# Substitutions in a minibinder against a Bacillota SDR family oxidoreductase

The target was an SDR family oxidoreductase from Bacillota.

Target sequence: MDRAFKDVCQEKTALQTVSLAIETFGRIDILVNNAGIGKLIPLVESTSDDYYEIMDTNVFSSFIFSKYAAIEMLKKRQGKIIFVSSVTGHVGYEDETIYTMTKFAQRGLSQAIDKELRLQGIKTCVVCPSATKTEFEVGYGRTKESVEAAHLETADDVAQGILYACKAENTVWEIRMR

Starting minibinder sequence: MKIVKTKAKDGKEIEVILDPDDPNFVPLLIKSKNGEAKILVVVPRKDLYKILKKLGVDEKEIDKVIKEIFKDVDN

Structure prediction before any mutation:
């Protein structure tokens, strides 16, 4: 499937999903952008296909779902958009160059939306699931199994962070799950 | 677009949504038990089980939901 077709499919999905939410509930109160993939790939072995796959999954989806949800939230001047990022949204790690870019990008997207739409009643929050404590002890040279295990372990942290961000009454710009 | 409805143990209503043309992203439409909040959550297919479990859906019900929503879709 070429890249242009995949982008059109993701935008169609976002529009249809938002439309269904409005048809079913009459509003959207909270959007959670939890789509994300990562690959352990040394820089010199990374391909353009790796770049587009990870960027489309992590960044384009976050952008396009946020766009359509925000259009609806602005109508009632109320909403919350949550982005699931990572500790790699603050620190880069060996063999995670593309993934790191996408997690920094999600934090940037959250900040931009907040500054643009906060006075119109839309709040954003970034949830950063942490790597295990052993990631700092391993440092550079993390194994594929260690990176995959960290991502698996953060699934529970992601769910907890999402629930916390959903329940928060005050403005919370970022939650780090350490 | 395919929709499978389920409930959490605490009464939250959850609609699991699949676009067959984009099966790696699974939107969840969640109505809180008091009816006040409407939540759209977009999750990767691989995380769907864990997130439904954390939302309070019974494990046997999760198995049924996943089987139903993906029965006509390649992995």

All structures and outcomes were computed rather than measured, with each effect inferred by comparing how a structure prediction model rated the interfaces.

## F25I

F25I, in binder strand 3, was predicted to bind far better than the starting design. The binder's phenylalanine had rested against target Ala35, Thr57 and Ser61, whereas isoleucine met target Phe65. Nearby, binder Asp19 gained a salt bridge to target Lys12, and binder Asp22 a hydrogen bond to target Thr13. The smaller hydrophobic side chain may have let the adjoining loop settle against the target. This mutant became the current lead.

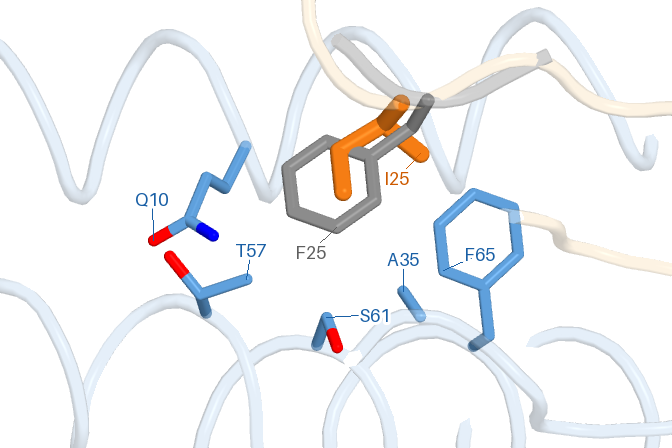
F25I with target Gln10, Ala35, Thr57, Ser61 and Phe65, showing the old side chain in gray, the new one in orange and target residues in blue. These views use one predicted model apiece and draw its polar contacts as dashes; the text counts only contacts that most of the models share.

## M1S

M1S, at the binder's N-terminus, was expected to reduce affinity. Serine replaced methionine's packing against target Gln16 with a hydrogen bond to the same residue. Elsewhere, binder Lys46 gained contact with target Ile37, while binder Pro44 lost target Asn34. A hydrogen bond competing with water probably compensated poorly for the longer nonpolar side chain. Met1 was retained.

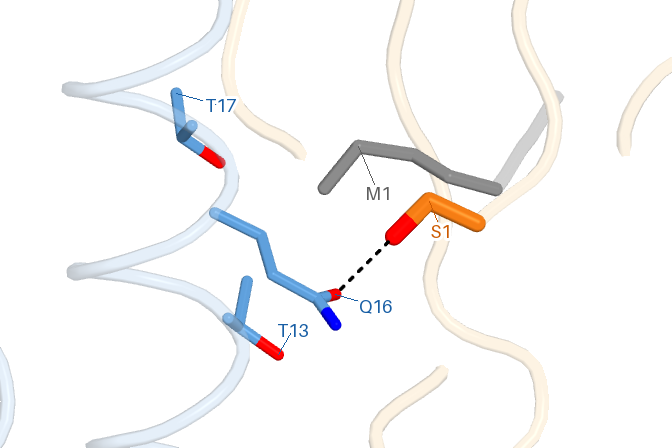
M1S beside target Thr13, Gln16 and Thr17.

## P27S+P44Y

By the model, P27S+P44Y was far less likely to bind than the current lead. Binder Pro27, in strand 3, had contacted target Thr17 and Phe65, and binder Pro44, in strand 4, had lain against target Asn34 and Ala35. Neither replacement maintained a contact. The binder shifted, losing its loop's salt bridges to target Lys12 and a hydrogen bond to target Thr13. The compact, rigid prolines may have supplied both fit and backbone shape, although their roles were not separated. Both were kept.

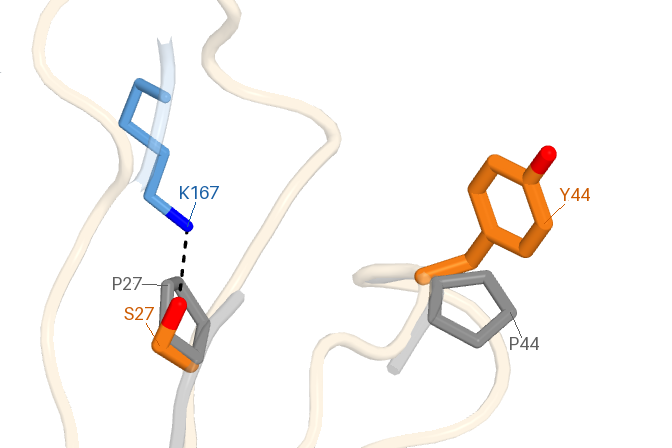
P27S+P44Y with target Lys167, the previous binder superimposed on the new pose.

## K31I+V42N

K31I+V42N was predicted to destabilize the complex severely. In strand 3, binder Lys31 had leaned on target Phe25, a contact that isoleucine did not sustain. In strand 4, binder Val42 had touched target Phe65 and formed backbone hydrogen bonds with target Val32, Asn34 and Ala35. The mutant adopted a different pose, with a backbone hydrogen bond linking its Asn42 to target Asp29. A polar amide plausibly suited the site beside Phe65 poorly, but either substitution could have been responsible. Neither was carried forward.

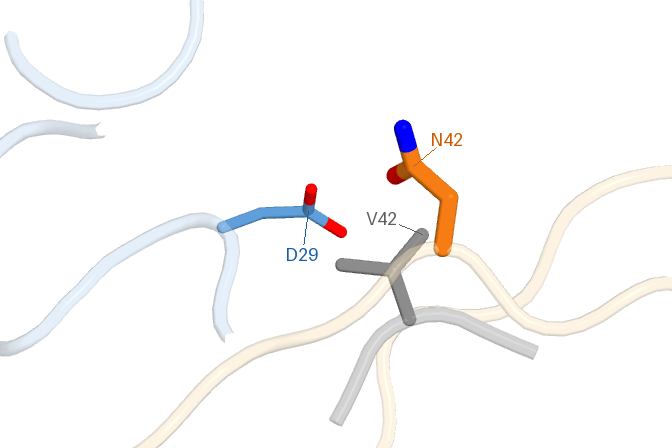
V42N with target Asp29, the previous binder superimposed on the new pose.

## D22M+K46H

D22M+K46H was expected to enhance affinity. Binder loop residue 22 exchanged its hydrogen bond to target Thr13 for packing against Cys9 and Gln10 of the same target helix. In binder helix 1, Lys46 had grazed target Ile37 and His151, and histidine was similarly peripheral, near target Gly36 and Ile37. Methionine's flexible nonpolar chain offered a plausible explanation, although neither substitution was tested alone. The double mutant became the current lead.

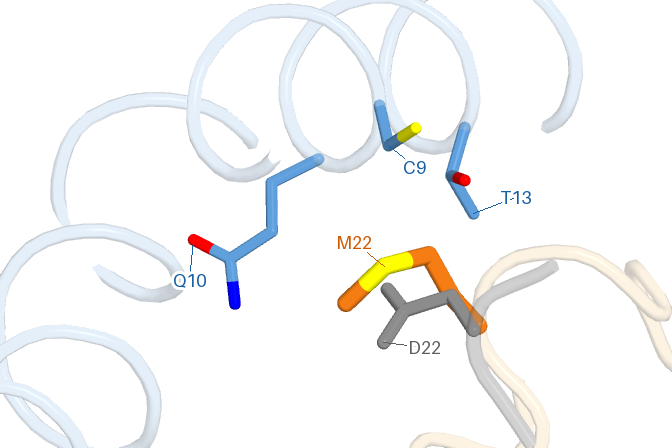
D22M beside target Cys9, Gln10 and Thr13.

## K31M+L40M

Much worse binding was predicted for K31M+L40M. Binder Met31 still contacted target Phe25. In strand 4, Met40 preserved leucine's backbone hydrogen bonds and its contacts with target Thr17 and Leu31, while trading target Ile28 for Val18 and Phe65. Binder Lys54 lost contact with target Ala159. These modest changes did not explain so large an effect, and the current lead was unchanged.

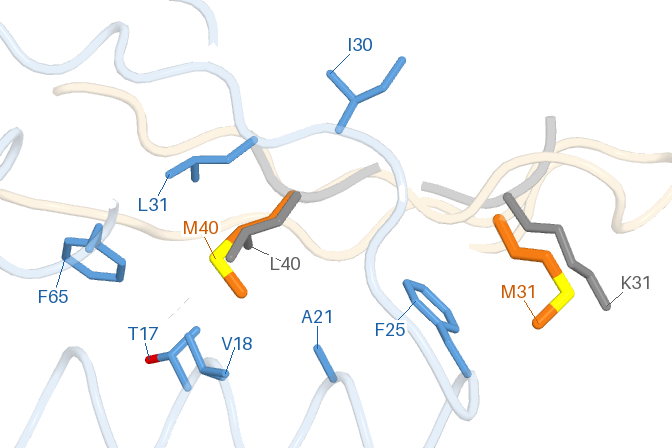
K31M+L40M among target Thr17, Val18, Ala21, Phe25, Ile30, Leu31 and Phe65.

## I39L

I39L, in binder strand 4, left predicted affinity about the same. Isoleucine had sat against target Ile30, whereas leucine only brushed that residue and target Phe25. Binder Met22 also exchanged target Cys9 for Ser61 and Phe65. Looser packing at position 39 appeared tolerable with a similarly hydrophobic side chain, but the substitution was not adopted.

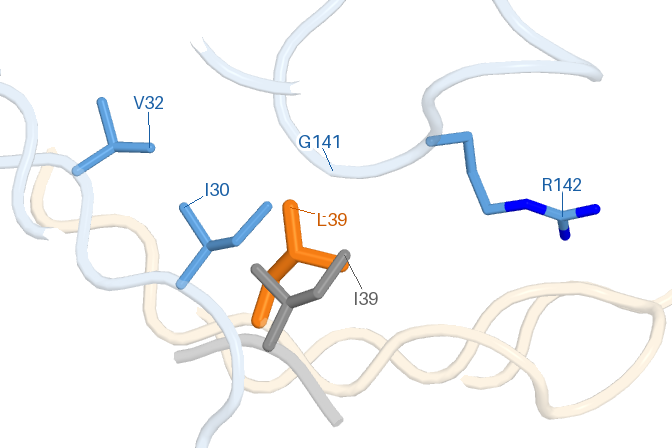
I39L with target Ile30, Val32, Gly141 and Arg142.

## I39D

The I39D mutant was predicted to bind worse. Aspartate still contacted target Ile30 and formed a hydrogen bond to its backbone, but brought a negative charge close to target Asp29. The neighboring binder Lys38 lost its backbone pairing with target Ile30 and gained a hydrogen bond to the backbone of target Phe25. Charge repulsion and disturbed strand pairing could explain why aspartate was disfavored where leucine was tolerated. Ile39 was retained.

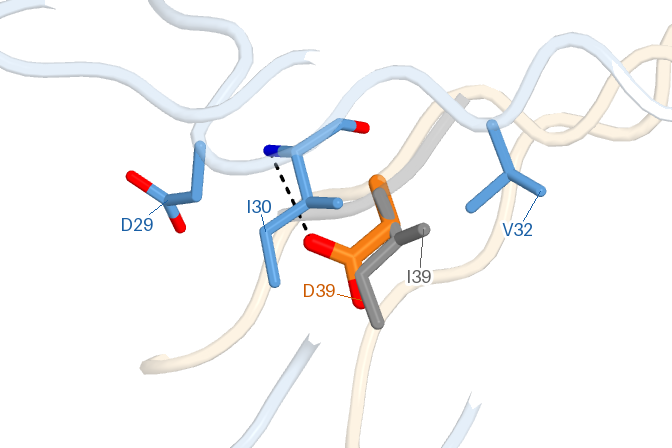
I39D beside target Asp29, Ile30 and Val32.

## H46T

No appreciable change in affinity was expected from H46T. The binder's histidine had only skimmed target Gly36 and Ile37, and threonine made no persistent contact, although binder Asn24 gained a hydrogen bond to target Thr57. Histidine thus seemed dispensable, which pointed toward Met22 in the earlier gain without excluding a benefit from removing Lys46. The current lead kept His46.

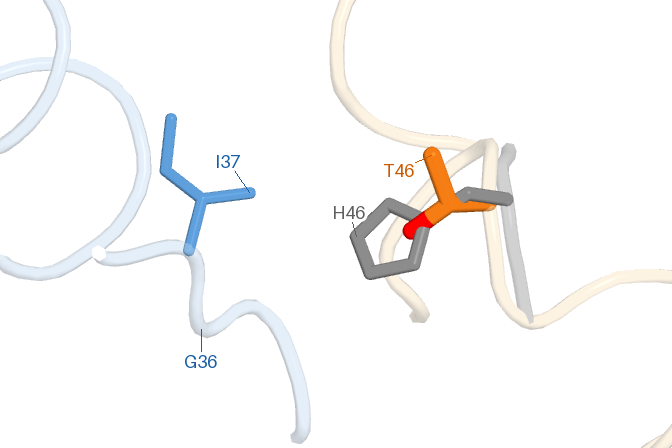
H46T with target Gly36 and Ile37.

## L40M

On its own, L40M was predicted to bind about as well as the current lead. Methionine again reached target Val18 and Phe65 in place of Ile28 and preserved backbone pairing with target Ile30 and Val32. This hydrophobic site apparently accepted either side chain. The large penalty of K31M+L40M therefore probably arose from replacing binder Lys31, alone or in combination with Met40. Leu40 stayed in place.

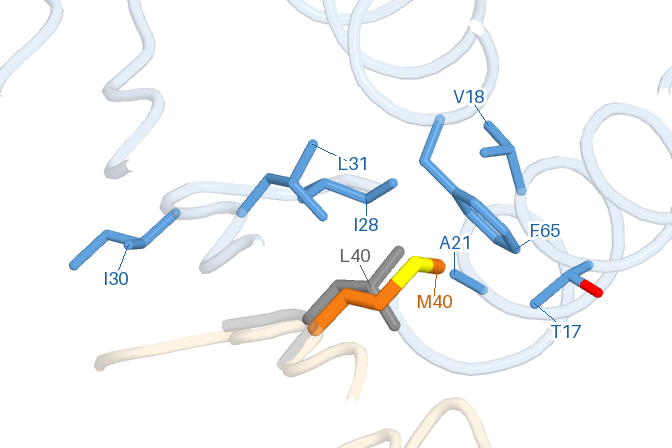
L40M among target Thr17, Val18, Ala21, Ile28, Ile30, Leu31 and Phe65.

## D19N

The loop substitution D19N had essentially no effect on the predicted stability of the complex. Like aspartate, asparagine lay against target Thr13 and formed a hydrogen bond with it. A negative charge therefore seemed unnecessary here in the current lead, which nevertheless kept Asp19.

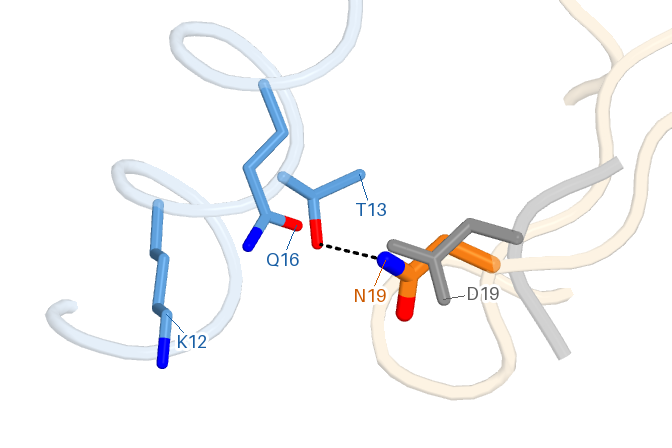
D19N beside target Lys12, Thr13 and Gln16.

## L29Q+V43A

L29Q+V43A was expected to reduce affinity sharply. Binder Leu29, in strand 3, had covered a hydrophobic patch formed by target Leu20, Ala21 and Phe25. Glutamine kept these contacts and added a hydrogen bond to the backbone of Ala21. Binder residue 43, in strand 4, made only glancing contact with target Asn34 and Ala35 before and after. Burying an amide against nonpolar groups was the likelier cost, although the loss of strand-favoring valine may have contributed. Both substitutions were discarded.

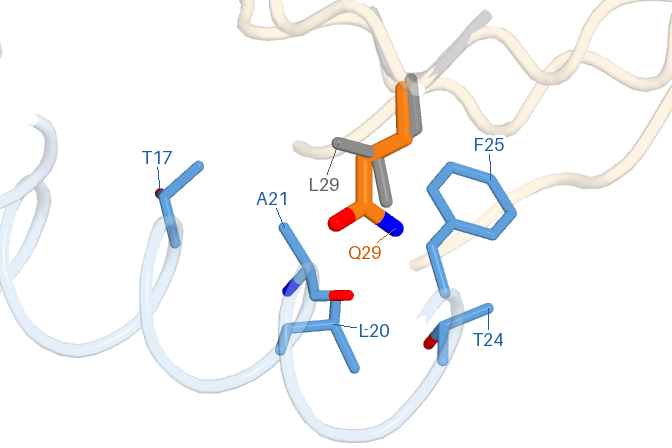
L29Q with target Thr17, Leu20, Ala21, Thr24 and Phe25.

## A37K

By the model, A37K in binder strand 4 was about as likely to bind as the current lead. Lysine lay along target Asp29, which alanine had scarcely reached, but formed no salt bridge. Target Arg27 lost both a backbone hydrogen bond with binder Glu36 and its proximity to the like charge of binder Lys38. These changes may have offset one another, and Ala37 was retained.

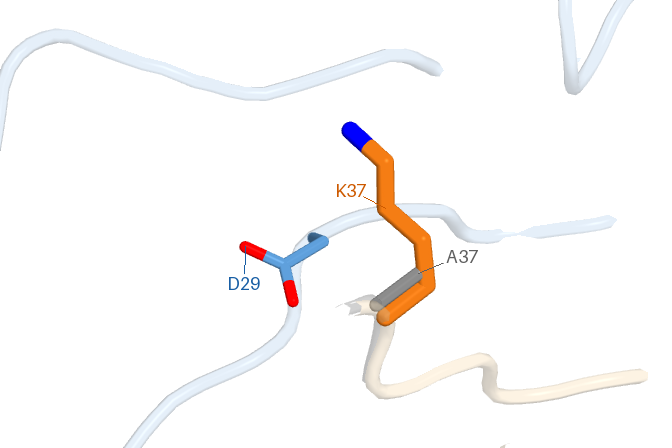
A37K beside target Asp29.

## M1N+L29N

Strong destabilization of the complex was predicted for M1N+L29N. Binder Met1 had contacted target Thr13, Gln16 and Thr17, whereas Asn1 met target Leu20. Binder Asn29 kept only Phe25 of the target patch that leucine had covered. The pose shifted, separating binder Ile3 from target Leu20 and binder Asp19 from target Thr13. The result fitted a preference for nonpolar side chains at both positions, although their shares could not be distinguished. Neither substitution was kept.

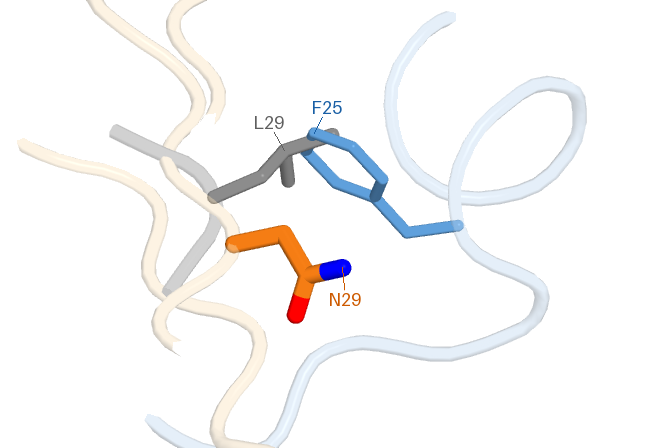
L29N with target Phe25, the previous binder superimposed on the new pose.

## V41Q+V42L

V41Q+V42L, in binder strand 4, was predicted to bind better. Gln41 preserved valine's contact with target Val32 and added a hydrogen bond to target Asn34. Leu42 retained the backbone pairing and the contact with target Phe65. Binder Ile25 gained target Ala35, and binder Met22 exchanged target Cys9 for Ser61 and Phe65, as it had in several neutral mutants. The new hydrogen bond, fuller packing by leucine, or both may have produced the gain. Both substitutions were adopted.

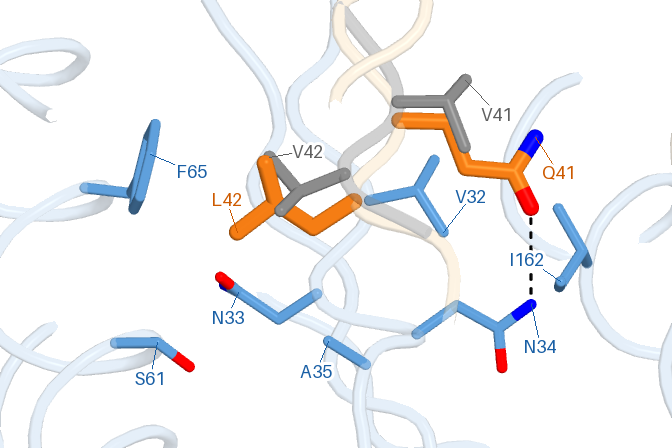
V41Q+V42L among target Val32, Asn33, Asn34, Ala35, Ser61, Phe65 and Ile162.

## D22M+F25I+V41Q+V42L+K46H

The best design overall combined these substitutions. It had a confidently modelled interface and was predicted to bind far better than the starting design.

Final sequence: MKIVKTKAKDGKEIEVILDPDMPNIVPLLIKSKNGEAKILQLVPRHDLYKILKKLGVDEKEIDKVIKEIFKDVDN

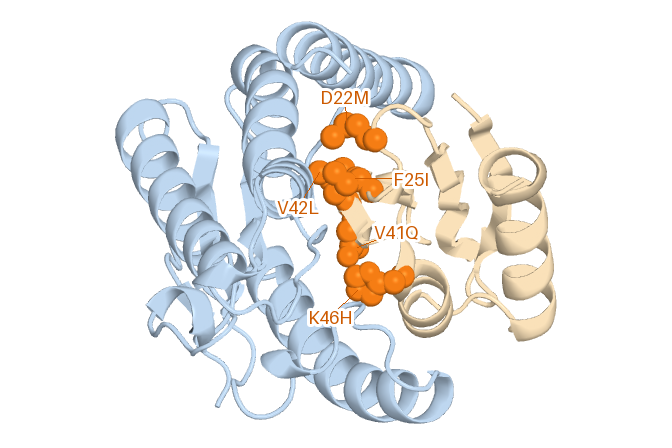
The final complex, with the target in pale blue, the binder in pale orange and side chains that differ from the start as orange spheres.

## Features favored by the predictions

The predictions favored a binder whose strand 4 paired, through the backbones of residues 38, 40 and 42, with the target segment from Asp29 to Ala35. Along this strand, they accepted isoleucine or leucine at 39 and leucine or methionine at 40. They preferred Gln41, which reached target Asn34, together with Leu42 against target Phe65.

Around this pairing, the favored binder side chains were mostly nonpolar: Leu29 on target Leu20, Ala21 and Phe25, Met1 and Met22 against target helices, and isoleucine rather than bulkier phenylalanine at 25. Binder position 19 accepted either aspartate or asparagine as a hydrogen-bond partner for target Thr13. Paired substitutions also argued for preserving binder Pro27, Lys31 and Pro44.

The predictions disfavored a negative charge at binder position 39, near target Asp29, and mutants with polar replacements at binder positions 1, 29 or 42, although the latter two were changed only in pairs. An added hydrogen bond was not enough to improve predicted binding, and nonpolar target patches appeared best matched by nonpolar side chains of suitable size.